The starting design was an antibody Fv, a paired heavy-chain and light-chain variable domain, modelled against a fibronectin-binding protein from Rhodobacterales.

Target sequence: MTHPFPTRREVLGSLLAAAVFAGAAAAQSISGSYRAEGRNPDGSTYSGTVQINDNGGVVEMNWQVGAQAYAGTGTRNGDVVWVDWGDTYPVVYVRMPSGELHGTWSNGRALERLIP

Starting design: VH: QVQLQESGPGLVKPSETLSLTCTVSGYSSLVQVYENWIRQPFGKGLEWMGYILLSTFTEFNPSLKNRVTISRDTSKNQFSLKLSSVTAADTAVYYCAREDRREKKYYWGQGTTVTVSS VL: DIQMTQSPSSLSASVGDRVTITCRASQDVDGYLNWYQQKPGKAPKLLIYYADSLQSGVPSRFSGSGSGTDYTFTISSLQPEDIATYFCQQSYGTPYTFGGGTKLEIK

The predicted pose of the binder on its target:
């Protein structure tokens, strides 16, 4: 159990049953480098970077927040992204028209915005 | 029951590339899993060489600058180390290690001795 | 780079003794501090992670404490099988770095 992981901060993410994978051509990849801006459940803010690899809706995410690196895997179905990052609750994003990803983690108590 | 095993040549000539593979057996999840290479010269301390996180994200020890690469073959559940332009100073026991921060499990291979000699 | 200063470099104690080993980091590592045991010819074995959490299967006589830059590893009652070299290691930031080790012997 590590200090920046949710268990130390009592962080809860959203519970989402995202069982559907893109078998059809949901063609818009979200691969790329993003700046992360977020808000912890206690209201404090953080910033970092995220690398996303999206291979046909199978998603890998690599975060750098402060000195810590995190990794998660998940799926994208259209504009909705569900990622298991090791917590009880996933992080879930929606792709905005701007290309930003706006998401929640910690069971909806925390926010994160990913800016291309 | 996860196990790690290093494999590769035990003898490498100076100026050549040291190449090692770590095979991970047992069930494997990559979420919050850091797969590392660490080395230990005989009778000396441990030196972290780098890690890989998921398929391609890597960080390396700056002291090894540009000489080290780490890659993963996920289909074989393997990750590999290459260290270029070796010298006698690179003679050491090389360990692969897997840190699973979600399961809080830490696995080390048995180590493999690599000697750099003419 | 975060330097880890471990003391003492060697230690001799009797079975049943309380043993204490310290590590000081050159900067705050926020509890990202591990303790390893290494026996001759063997790979290191993790005993304590995140400063004070006991690894599964490790005897409860081993413990860790500390915060910030100062960390302590304790064996509450030394056993003969505890002869080894002990290392601290920070995982706060890359490159990950290890202490110089403490060689523990039984009197």
């Amino acid at each position: 159990m590590t200090h920046p992981f949710p268990t130390r901060r009592e962080v809860l993410g959203s519970l989402l049953a995202a069982a559907v994978f893109a078998g059809a051509a949901a063609a818009q990849s979200i691969s790329g480098s993003y700046r992360a801006e977020g808000r912890n459940p206690d209201g404090s803010t953080y910033s970092g970077t995220v690398q996303i690899n999206d291979n046909g809706g199978v998603v890998e995410m690599n975060w750098q927040v402060g000195a810590q690196a995190y990794a998660g895997t998940g799926t994208r179905n259209g504009d909705v992204v569900w990622v298991d990052w090791g917590d009880t609750y996933p992080v879930v994003y929606v792709r905005m028209p701007s290309g930003e990803l706006h998401g929640t983690w910690s069971n909806g108590r925390a926010l994160e915005r990913l800016i291309p | 029951q996860v196990q790690l095993q290093e494999s590769g040549p035990g003898l490498v000539k100076p100026s050549e590339t040291l190449s090692l593979t770590c095979t991970v057996s047992g069930y494997s999840s990559l979420v919050q899993v850091y797969e590392n290479w660490i080395r230990q010269p005989f009778g000396k301390g441990l030196e972290w060489m780098g890690y890989i996180l998921l398929s391609t994200f890597t960080e390396f020890n700056p002291s090894l600058k540009n000489r080290v690469t780490i890659s993963r073959d996920t289909s074989k559940n393997q990750f590999s180390l290459k260290l270029s332009s070796v010298t006698a100073a690179d003679t050491a026991v090389y360990y692969c290690a897997r840190e699973d921060r979600r399961e809080k499990k830490y696995y080390w291979g048995q180590g493999t001795t690599v000697t750099v000699s003419s | 780079d975060i330097q880890m200063t471990q003391s003492p470099s060697s230690l001799s104690a009797s079975v049943g003794d309380r043993v204490t080993i310290t590590c000081r980091a050159s900067q705050d590592v926020d509890g990202y501090l591990n303790w390893y045991q290494q026996k001759p010819g063997k790979a290191p074995k993790l005993l304590i992670y995140y400063a004070d959490s006991l690894q599964s299967g490790v005897p409860s006589r081993f413990s860790g404490s500390g915060s910030g830059t100062d960390y302590t590893f304790t064996i509450s009652s030394l056993q003969p099988e505890d002869i080894a070299t002990y290392f601290c290691q920070q995982s706060y930031g890359t490159p990950y770095t290890f202490g110089g080790g403490t060689k523990l012997e039984i009197k």

Residues are numbered sequentially along each chain, not by an antibody convention. All structures and effects described here came from computation, and none was measured experimentally.

The Fv lay across several target strands and their adjoining loops. In heavy-chain CDR-H1, Val31 rested on target Thr73, Asp84 and Trp85, while Gln32 and Tyr34 hydrogen-bonded to the target backbone. CDR-H2 covered the strands around target Glu60 and Ala71, and CDR-H3 reached target Gln68 and Asp84. Light-chain Tyr92 met target Ala67 and Gln68. Each variant was built on, and compared with, the best design so far, called the reference.

## Variant 1: heavy-chain Arg101→Lys

Heavy-chain Arg101 formed a hydrogen bond with target Gln68. Replacing it with lysine was computed to be unfavorable, and the starting design remained the reference. Lys101 made no lasting target contact, and heavy-chain Phe57 shifted from target Gln64 toward Gln51, Glu60 and Met61. Lysine kept the charge but probably lacked the reach and geometry of arginine's guanidinium group in this pose.

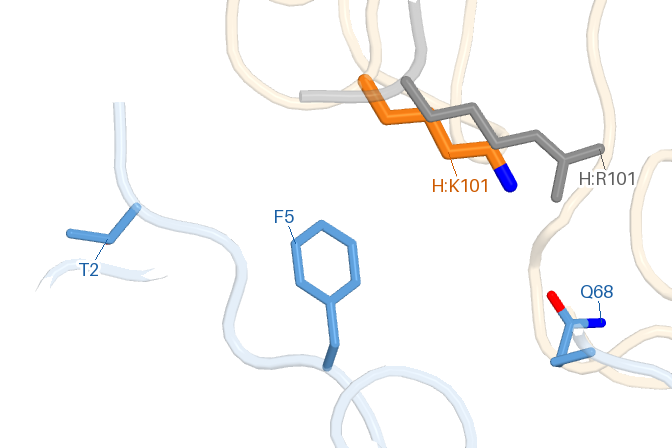
Heavy-chain Arg101→Lys beside target Thr2, Phe5 and Gln68, with the old side chain gray, the new one orange and target residues blue. Throughout, dashed lines are the polar contacts of just the one model drawn; the text goes by what most predictions agree on, which may be fewer bonds.

## Variant 2: heavy-chain Phe57→Leu + light-chain Asp30→Glu

Heavy-chain Phe57 lay against target Asn62 and Gln64, whereas light-chain Asp30 had no regular partner on the target. Predicted affinity fell sharply, and the pair was dropped. The complex could not be modelled reliably. Losing a flat ring that covered the strand surface is a plausible cause, although neither substitution was tested alone.

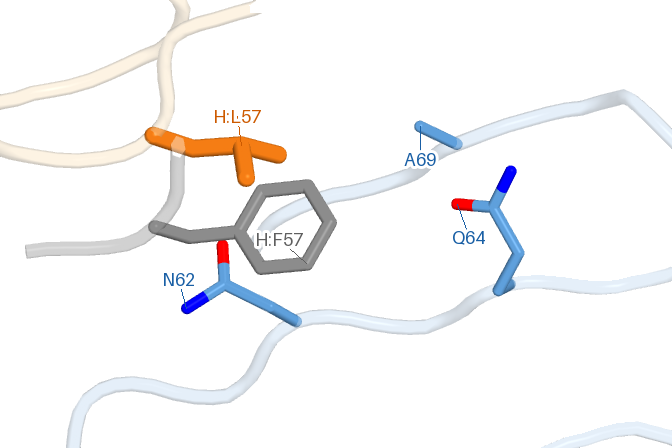
Heavy-chain Phe57→Leu near target Asn62, Gln64 and Ala69.

## Variant 3: heavy-chain Leu54→Pro + light-chain Tyr50→Arg

Heavy-chain Leu54 nestled against target Glu60, Ala71 and Thr73; light-chain Tyr50 made no persistent contact. The combination was predicted to be strongly deleterious and was not kept. No dependable binding pose emerged. Proline restricts the backbone and may have distorted CDR-H2, but the new light-chain charge could also have contributed.

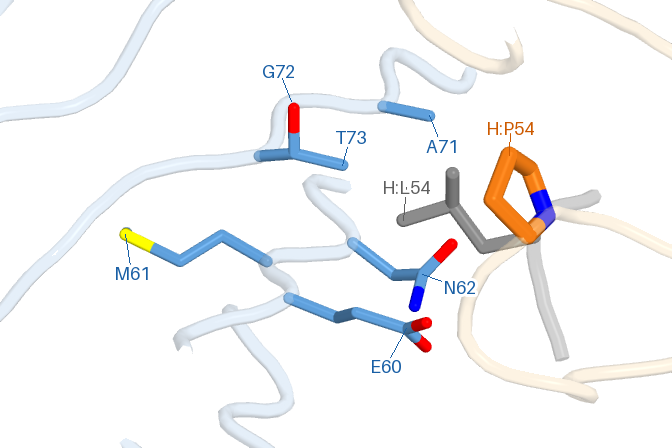
Heavy-chain Leu54→Pro, laid onto the reference pose, near target Glu60, Ala71 and Thr73.

## Variant 4: heavy-chain Arg101→Ile + light-chain Asp52→Leu

Two charged residues became hydrophobic: heavy-chain Arg101, the partner of target Gln68, and light-chain Asp52, which had no stable target contact. This was computed to be highly unfavorable, leaving the reference unchanged. The placement of the Fv became uncertain. Isoleucine's side chain cannot hydrogen-bond to Gln68, which may account for part of the loss.

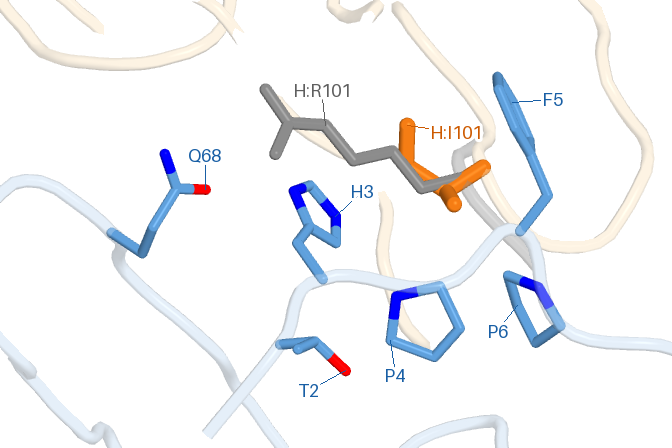
Heavy-chain Arg101→Ile with target Gln68 and residues Thr2 through Pro6.

## Variant 5: heavy-chain Glu59→Asn + light-chain Asp30→Ser + light-chain Gly31→Asp

Heavy-chain Glu59 only grazed target Gln64 and Ala69, and neither light-chain residue engaged the target consistently. Predicted affinity rose, and this variant became the reference.

Asn59 still brushed Gln64, and the light-chain replacements gained no steady contacts. Elsewhere, heavy-chain Gln32 picked up target Gly86, and heavy-chain Phe57 traded target Gln64 for Gln51. Removing a negative charge near a site containing target Glu60 and Asp84 may have helped, but no single substitution could be credited.

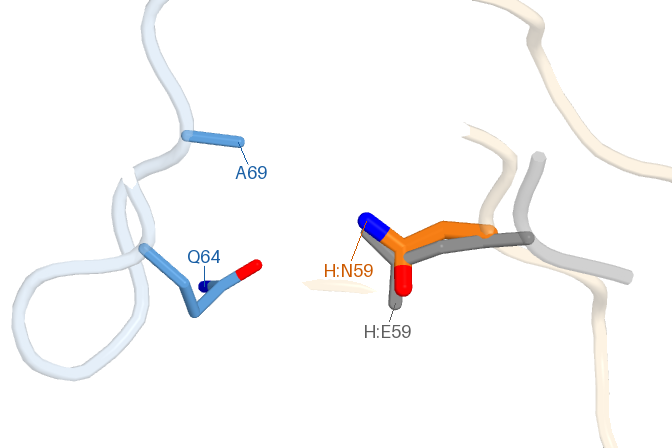
Heavy-chain Glu59→Asn beside target Gln64 and Ala69.

## Variant 6: heavy-chain Asn59→Lys + light-chain Ser91→Asn

Heavy-chain Asn59 sat at the edge of target Gln64, while light-chain Ser91 had no sustained target contact. The pair was predicted to be beneficial, and both substitutions were carried forward. Lys59 touched Gln64 just as lightly and Asn91 found no partner, so contacts did not explain the gain. Longer-range attraction to the target's acidic residues is one possibility, consistent with position 59 moving from negative through neutral to positive.

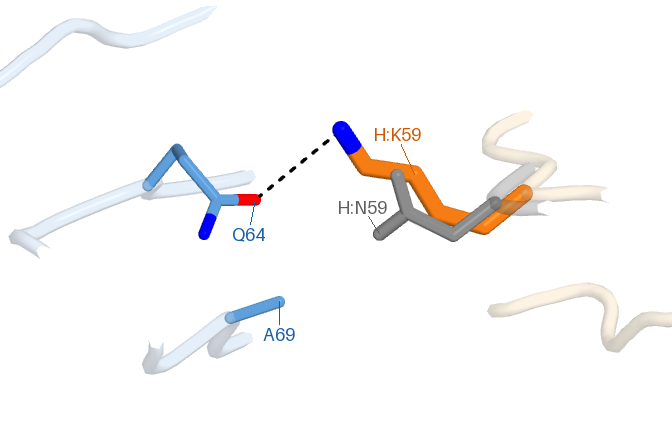
Heavy-chain Asn59→Lys beside target Gln64 and Ala69.

## Variant 7: heavy-chain Tyr34→Phe

Heavy-chain Tyr34 made a hydrogen bond to the backbone of target Ala69. Removing its hydroxyl was computed to be favorable, and the variant became the new reference.

Phe34 now packed against Ala69. Heavy-chain Gln32 gave up its bond to the target Trp85 backbone, settled against Tyr70, and bonded to the Ala71 backbone through both its own backbone and its side chain. Heavy-chain Leu54 lost target Thr73. The smaller side chain probably let CDR-H1 sit more snugly along the strand, so sacrificing a hydrogen bond allowed better ones nearby.

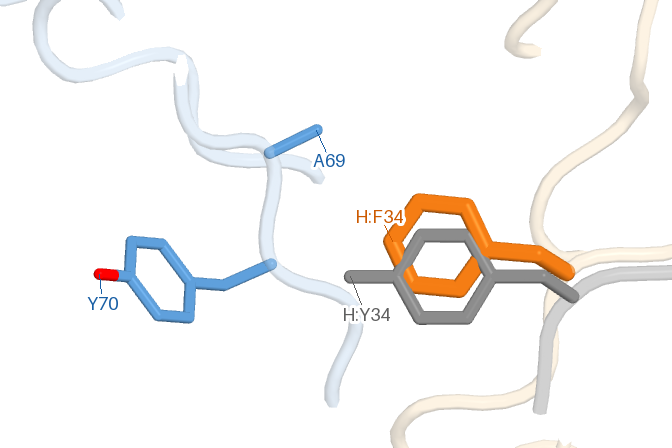
Heavy-chain Tyr34→Phe beside target Ala69 and Tyr70.

## Variant 8: heavy-chain Arg101→Lys

In the current reference, heavy-chain Arg101 only skimmed target Gln68. This time lysine was predicted to be neutral, and arginine was retained. Lys101 made the same marginal contact, while heavy-chain Phe57 added target Asn53, Glu60 and Met61 without evident benefit. The contrast with variant 1 suggests that arginine's advantage over lysine depended on a hydrogen bond it no longer made.

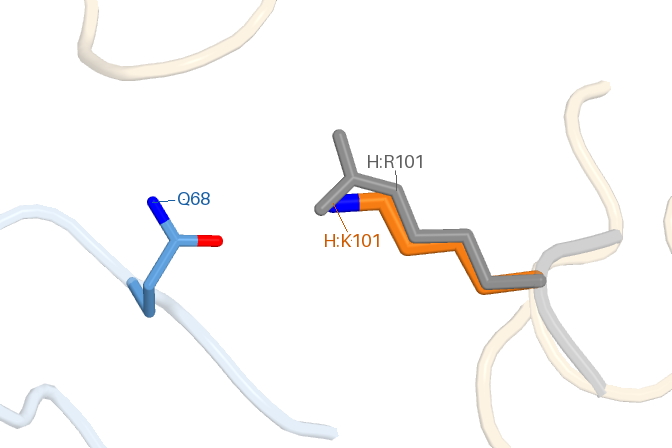
Heavy-chain Arg101→Lys beside target Gln68.

## Variant 9: heavy-chain Val31→Asn

Heavy-chain Val31 fitted against target Thr73, Asp84 and Trp85. With asparagine there, predicted affinity fell steeply, so valine stayed.

Asn31 hydrogen-bonded to Thr73 and to both the side chain and backbone of Asp84, but no longer packed against Trp85. Heavy-chain Gln32 lost its backbone pairing with target Ala71 and returned to the Trp85 backbone. The new bonds apparently could not repay the lost nonpolar fit and the cost of stripping water from an amide.

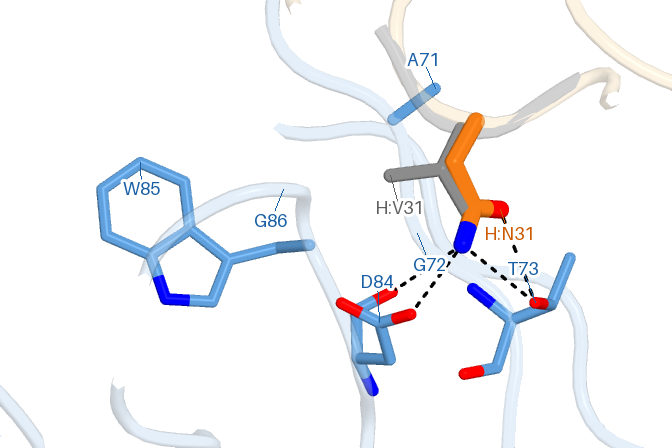
Heavy-chain Val31→Asn among target Thr73, Asp84 and Trp85.

## Variant 10: heavy-chain Val31→Ile + light-chain Tyr92→Ser + light-chain Gly93→Asp

Alongside heavy-chain Val31, this variant altered light-chain Tyr92, which covered target Ala67 and bonded through its backbone to Gln68, and light-chain Gly93, which just reached Ala67. The set was predicted to be markedly deleterious and was discarded.

Ile31 kept target Asp84 and Trp85 but lost Thr73. Ser92 preserved the backbone bond, while Asp93 took over the packing on Ala67. A poorer fit at position 31, the missing ring or the added negative charge could each have been responsible.

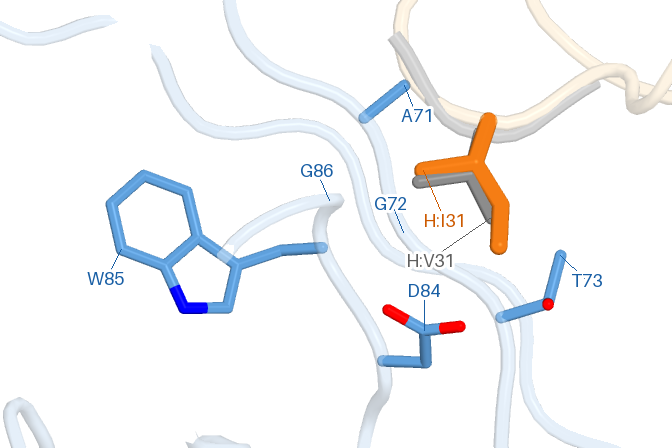
Heavy-chain Val31→Ile among target Thr73, Asp84 and Trp85.

## Variant 11: heavy-chain Phe57→Tyr

Heavy-chain Phe57 now rested on target Gln51 and Asn62. Adding a hydroxyl left predicted affinity essentially unchanged, and the reference kept phenylalanine. Tyr57 covered the same residues, suggesting that the ring did the work and that these polar surroundings accommodated a hydroxyl without rewarding it.

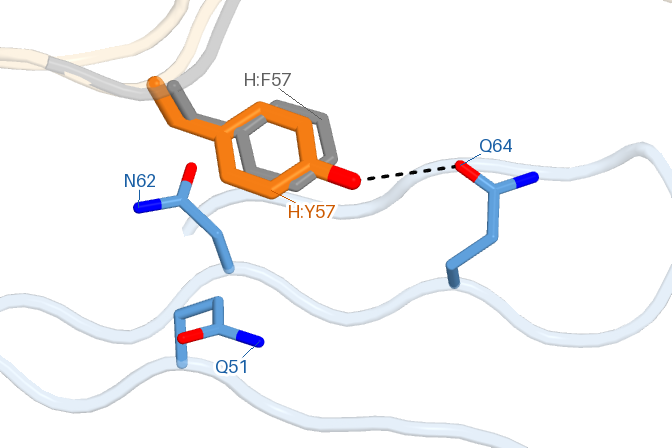
Heavy-chain Phe57→Tyr near target Gln51, Asn62 and Gln64.

## Variant 12: heavy-chain Leu54→Phe + heavy-chain Arg102→Ala

Heavy-chain Leu54 contacted target Glu60 and Ala71, and heavy-chain Arg102 formed a salt bridge with target Asp84 while lying against Gly86. Together the substitutions were computed to be very unfavorable, and neither was adopted. The model gave no trustworthy arrangement of the complex. Alanine cannot form the salt bridge, and phenylalanine may have crowded the strands, but their effects could not be separated.

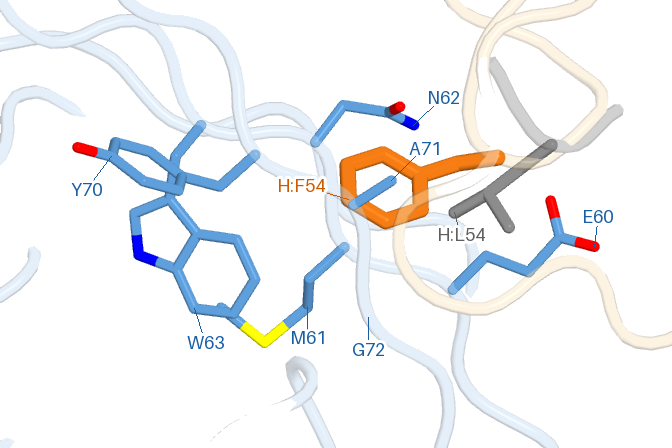
Heavy-chain Leu54→Phe, laid onto the reference pose, near target Glu60, Asn62 and Ala71.

## Variant 13: heavy-chain Leu53→Tyr

Heavy-chain Leu53 sat against target Ala71. Tyrosine was predicted to be severely deleterious, and leucine was kept. The Fv no longer had a well-defined position on the target. Because this was the only substitution, it implicated position 53 directly: the space over Ala71 was probably too tight for a long ring with a polar tip.

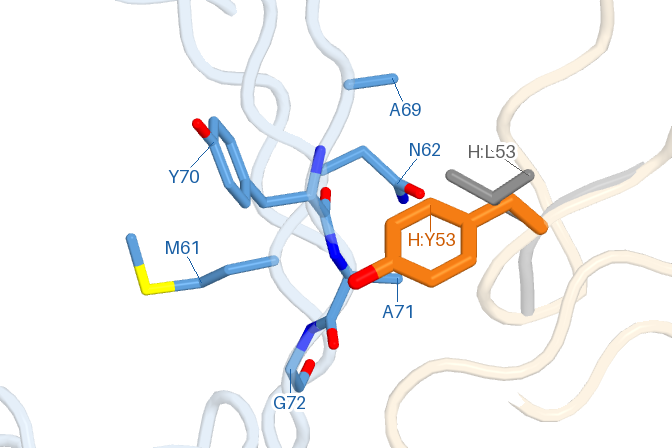
Heavy-chain Leu53→Tyr, laid onto the reference pose, near target Asn62, Ala69 and Ala71.

## Variant 14: heavy-chain Phe34→Tyr + light-chain Tyr92→Phe

Heavy-chain Phe34 lay on target Ala69, and light-chain Tyr92 engaged target Ala67 and Gln68. Predicted affinity fell substantially, and the reference stood.

Phe92 kept the old contacts and added packing on Gln68. Tyr34 regained its bond to the Ala69 backbone, while heavy-chain Gln32 lost target Tyr70 and its backbone pairing with Ala71, and heavy-chain Val31 lost target Thr73. This largely reversed variant 7, making Tyr34 the likelier cause, although a cost from Phe92 could not be excluded.

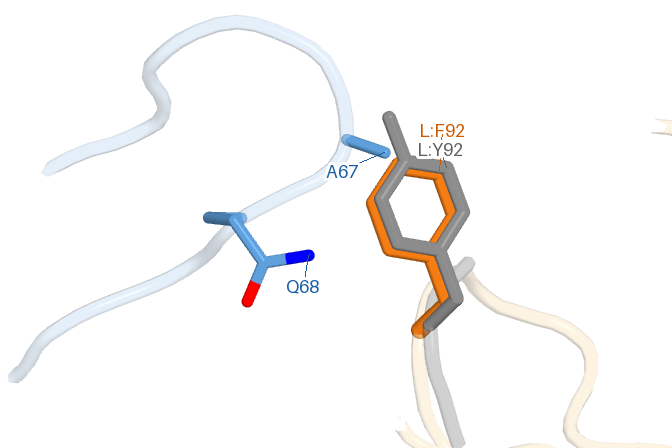
Light-chain Tyr92→Phe beside target Ala67 and Gln68.

## Variant 15: heavy-chain Ser55→Arg + heavy-chain Arg102→Lys

Heavy-chain Ser55 held target Glu60 through both backbone and side-chain hydrogen bonds, and heavy-chain Arg102 paired with target Asp84. The change was computed to be strongly unfavorable and was not carried forward.

Arg55 formed a salt bridge with Glu60 in place of serine's bonds, while Lys102 kept target Gly86 but lost Asp84. Heavy-chain Thr56 also lost a hydrogen bond to target Asn53, and heavy-chain Gln32 its backbone pairing with target Ala71. The new salt bridge apparently did not offset these losses, whichever substitution mattered more.

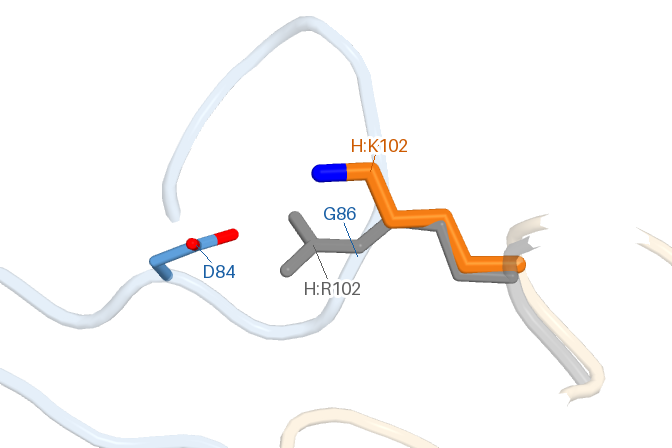
Heavy-chain Arg102→Lys beside target Asp84 and Gly86.

## The resulting design

Variant 7 was the best overall, with a confidently modelled interface and a predicted affinity far above that of the start. It carried heavy-chain Tyr34→Phe + Glu59→Lys and light-chain Asp30→Ser + Gly31→Asp + Ser91→Asn.

Final design: VH: QVQLQESGPGLVKPSETLSLTCTVSGYSSLVQVFENWIRQPFGKGLEWMGYILLSTFTKFNPSLKNRVTISRDTSKNQFSLKLSSVTAADTAVYYCAREDRREKKYYWGQGTTVTVSS VL: DIQMTQSPSSLSASVGDRVTITCRASQDVSDYLNWYQQKPGKAPKLLIYYADSLQSGVPSRFSGSGSGTDYTFTISSLQPEDIATYFCQQNYGTPYTFGGGTKLEIK

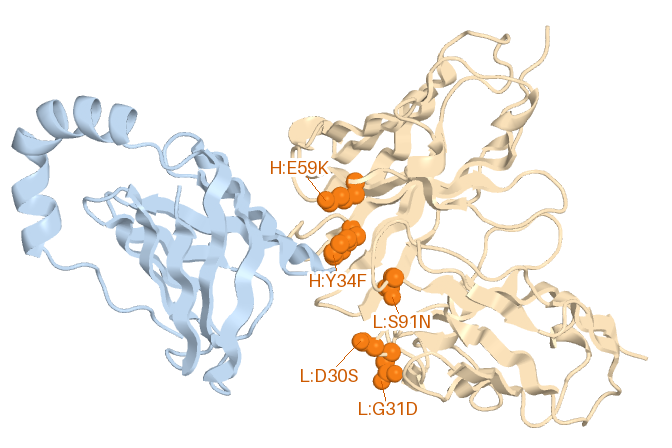
The whole final complex, with the target pale blue, the binder pale orange and side chains that differ from the start shown as orange spheres.

## What this target wants

The predictions favored a close fit along the target strand from Ala69 to Thr73. On the heavy chain, that meant compact, nonpolar Val31, phenylalanine at 34, leucine at 53, and Gln32 paired with the target Ala71 backbone. Position 57 accepted either phenylalanine or tyrosine over target Gln51 and Asn62.

The best model also relied on heavy-chain Leu54 and Ser55 at target Glu60, Thr56 at target Asn53, and Arg102 at target Asp84, with light-chain Tyr32 and Tyr92 around target Gln68. None of these was changed alone, so their individual importance remained uncertain, as did the benefit of lysine at heavy-chain 59.

The predictions argued against asparagine at heavy-chain 31, a hydroxyl on the ring at 34, and tyrosine at 53. Above all, they disfavored gaining a hydrogen bond or salt bridge at the expense of nonpolar packing and backbone pairing with the target strand.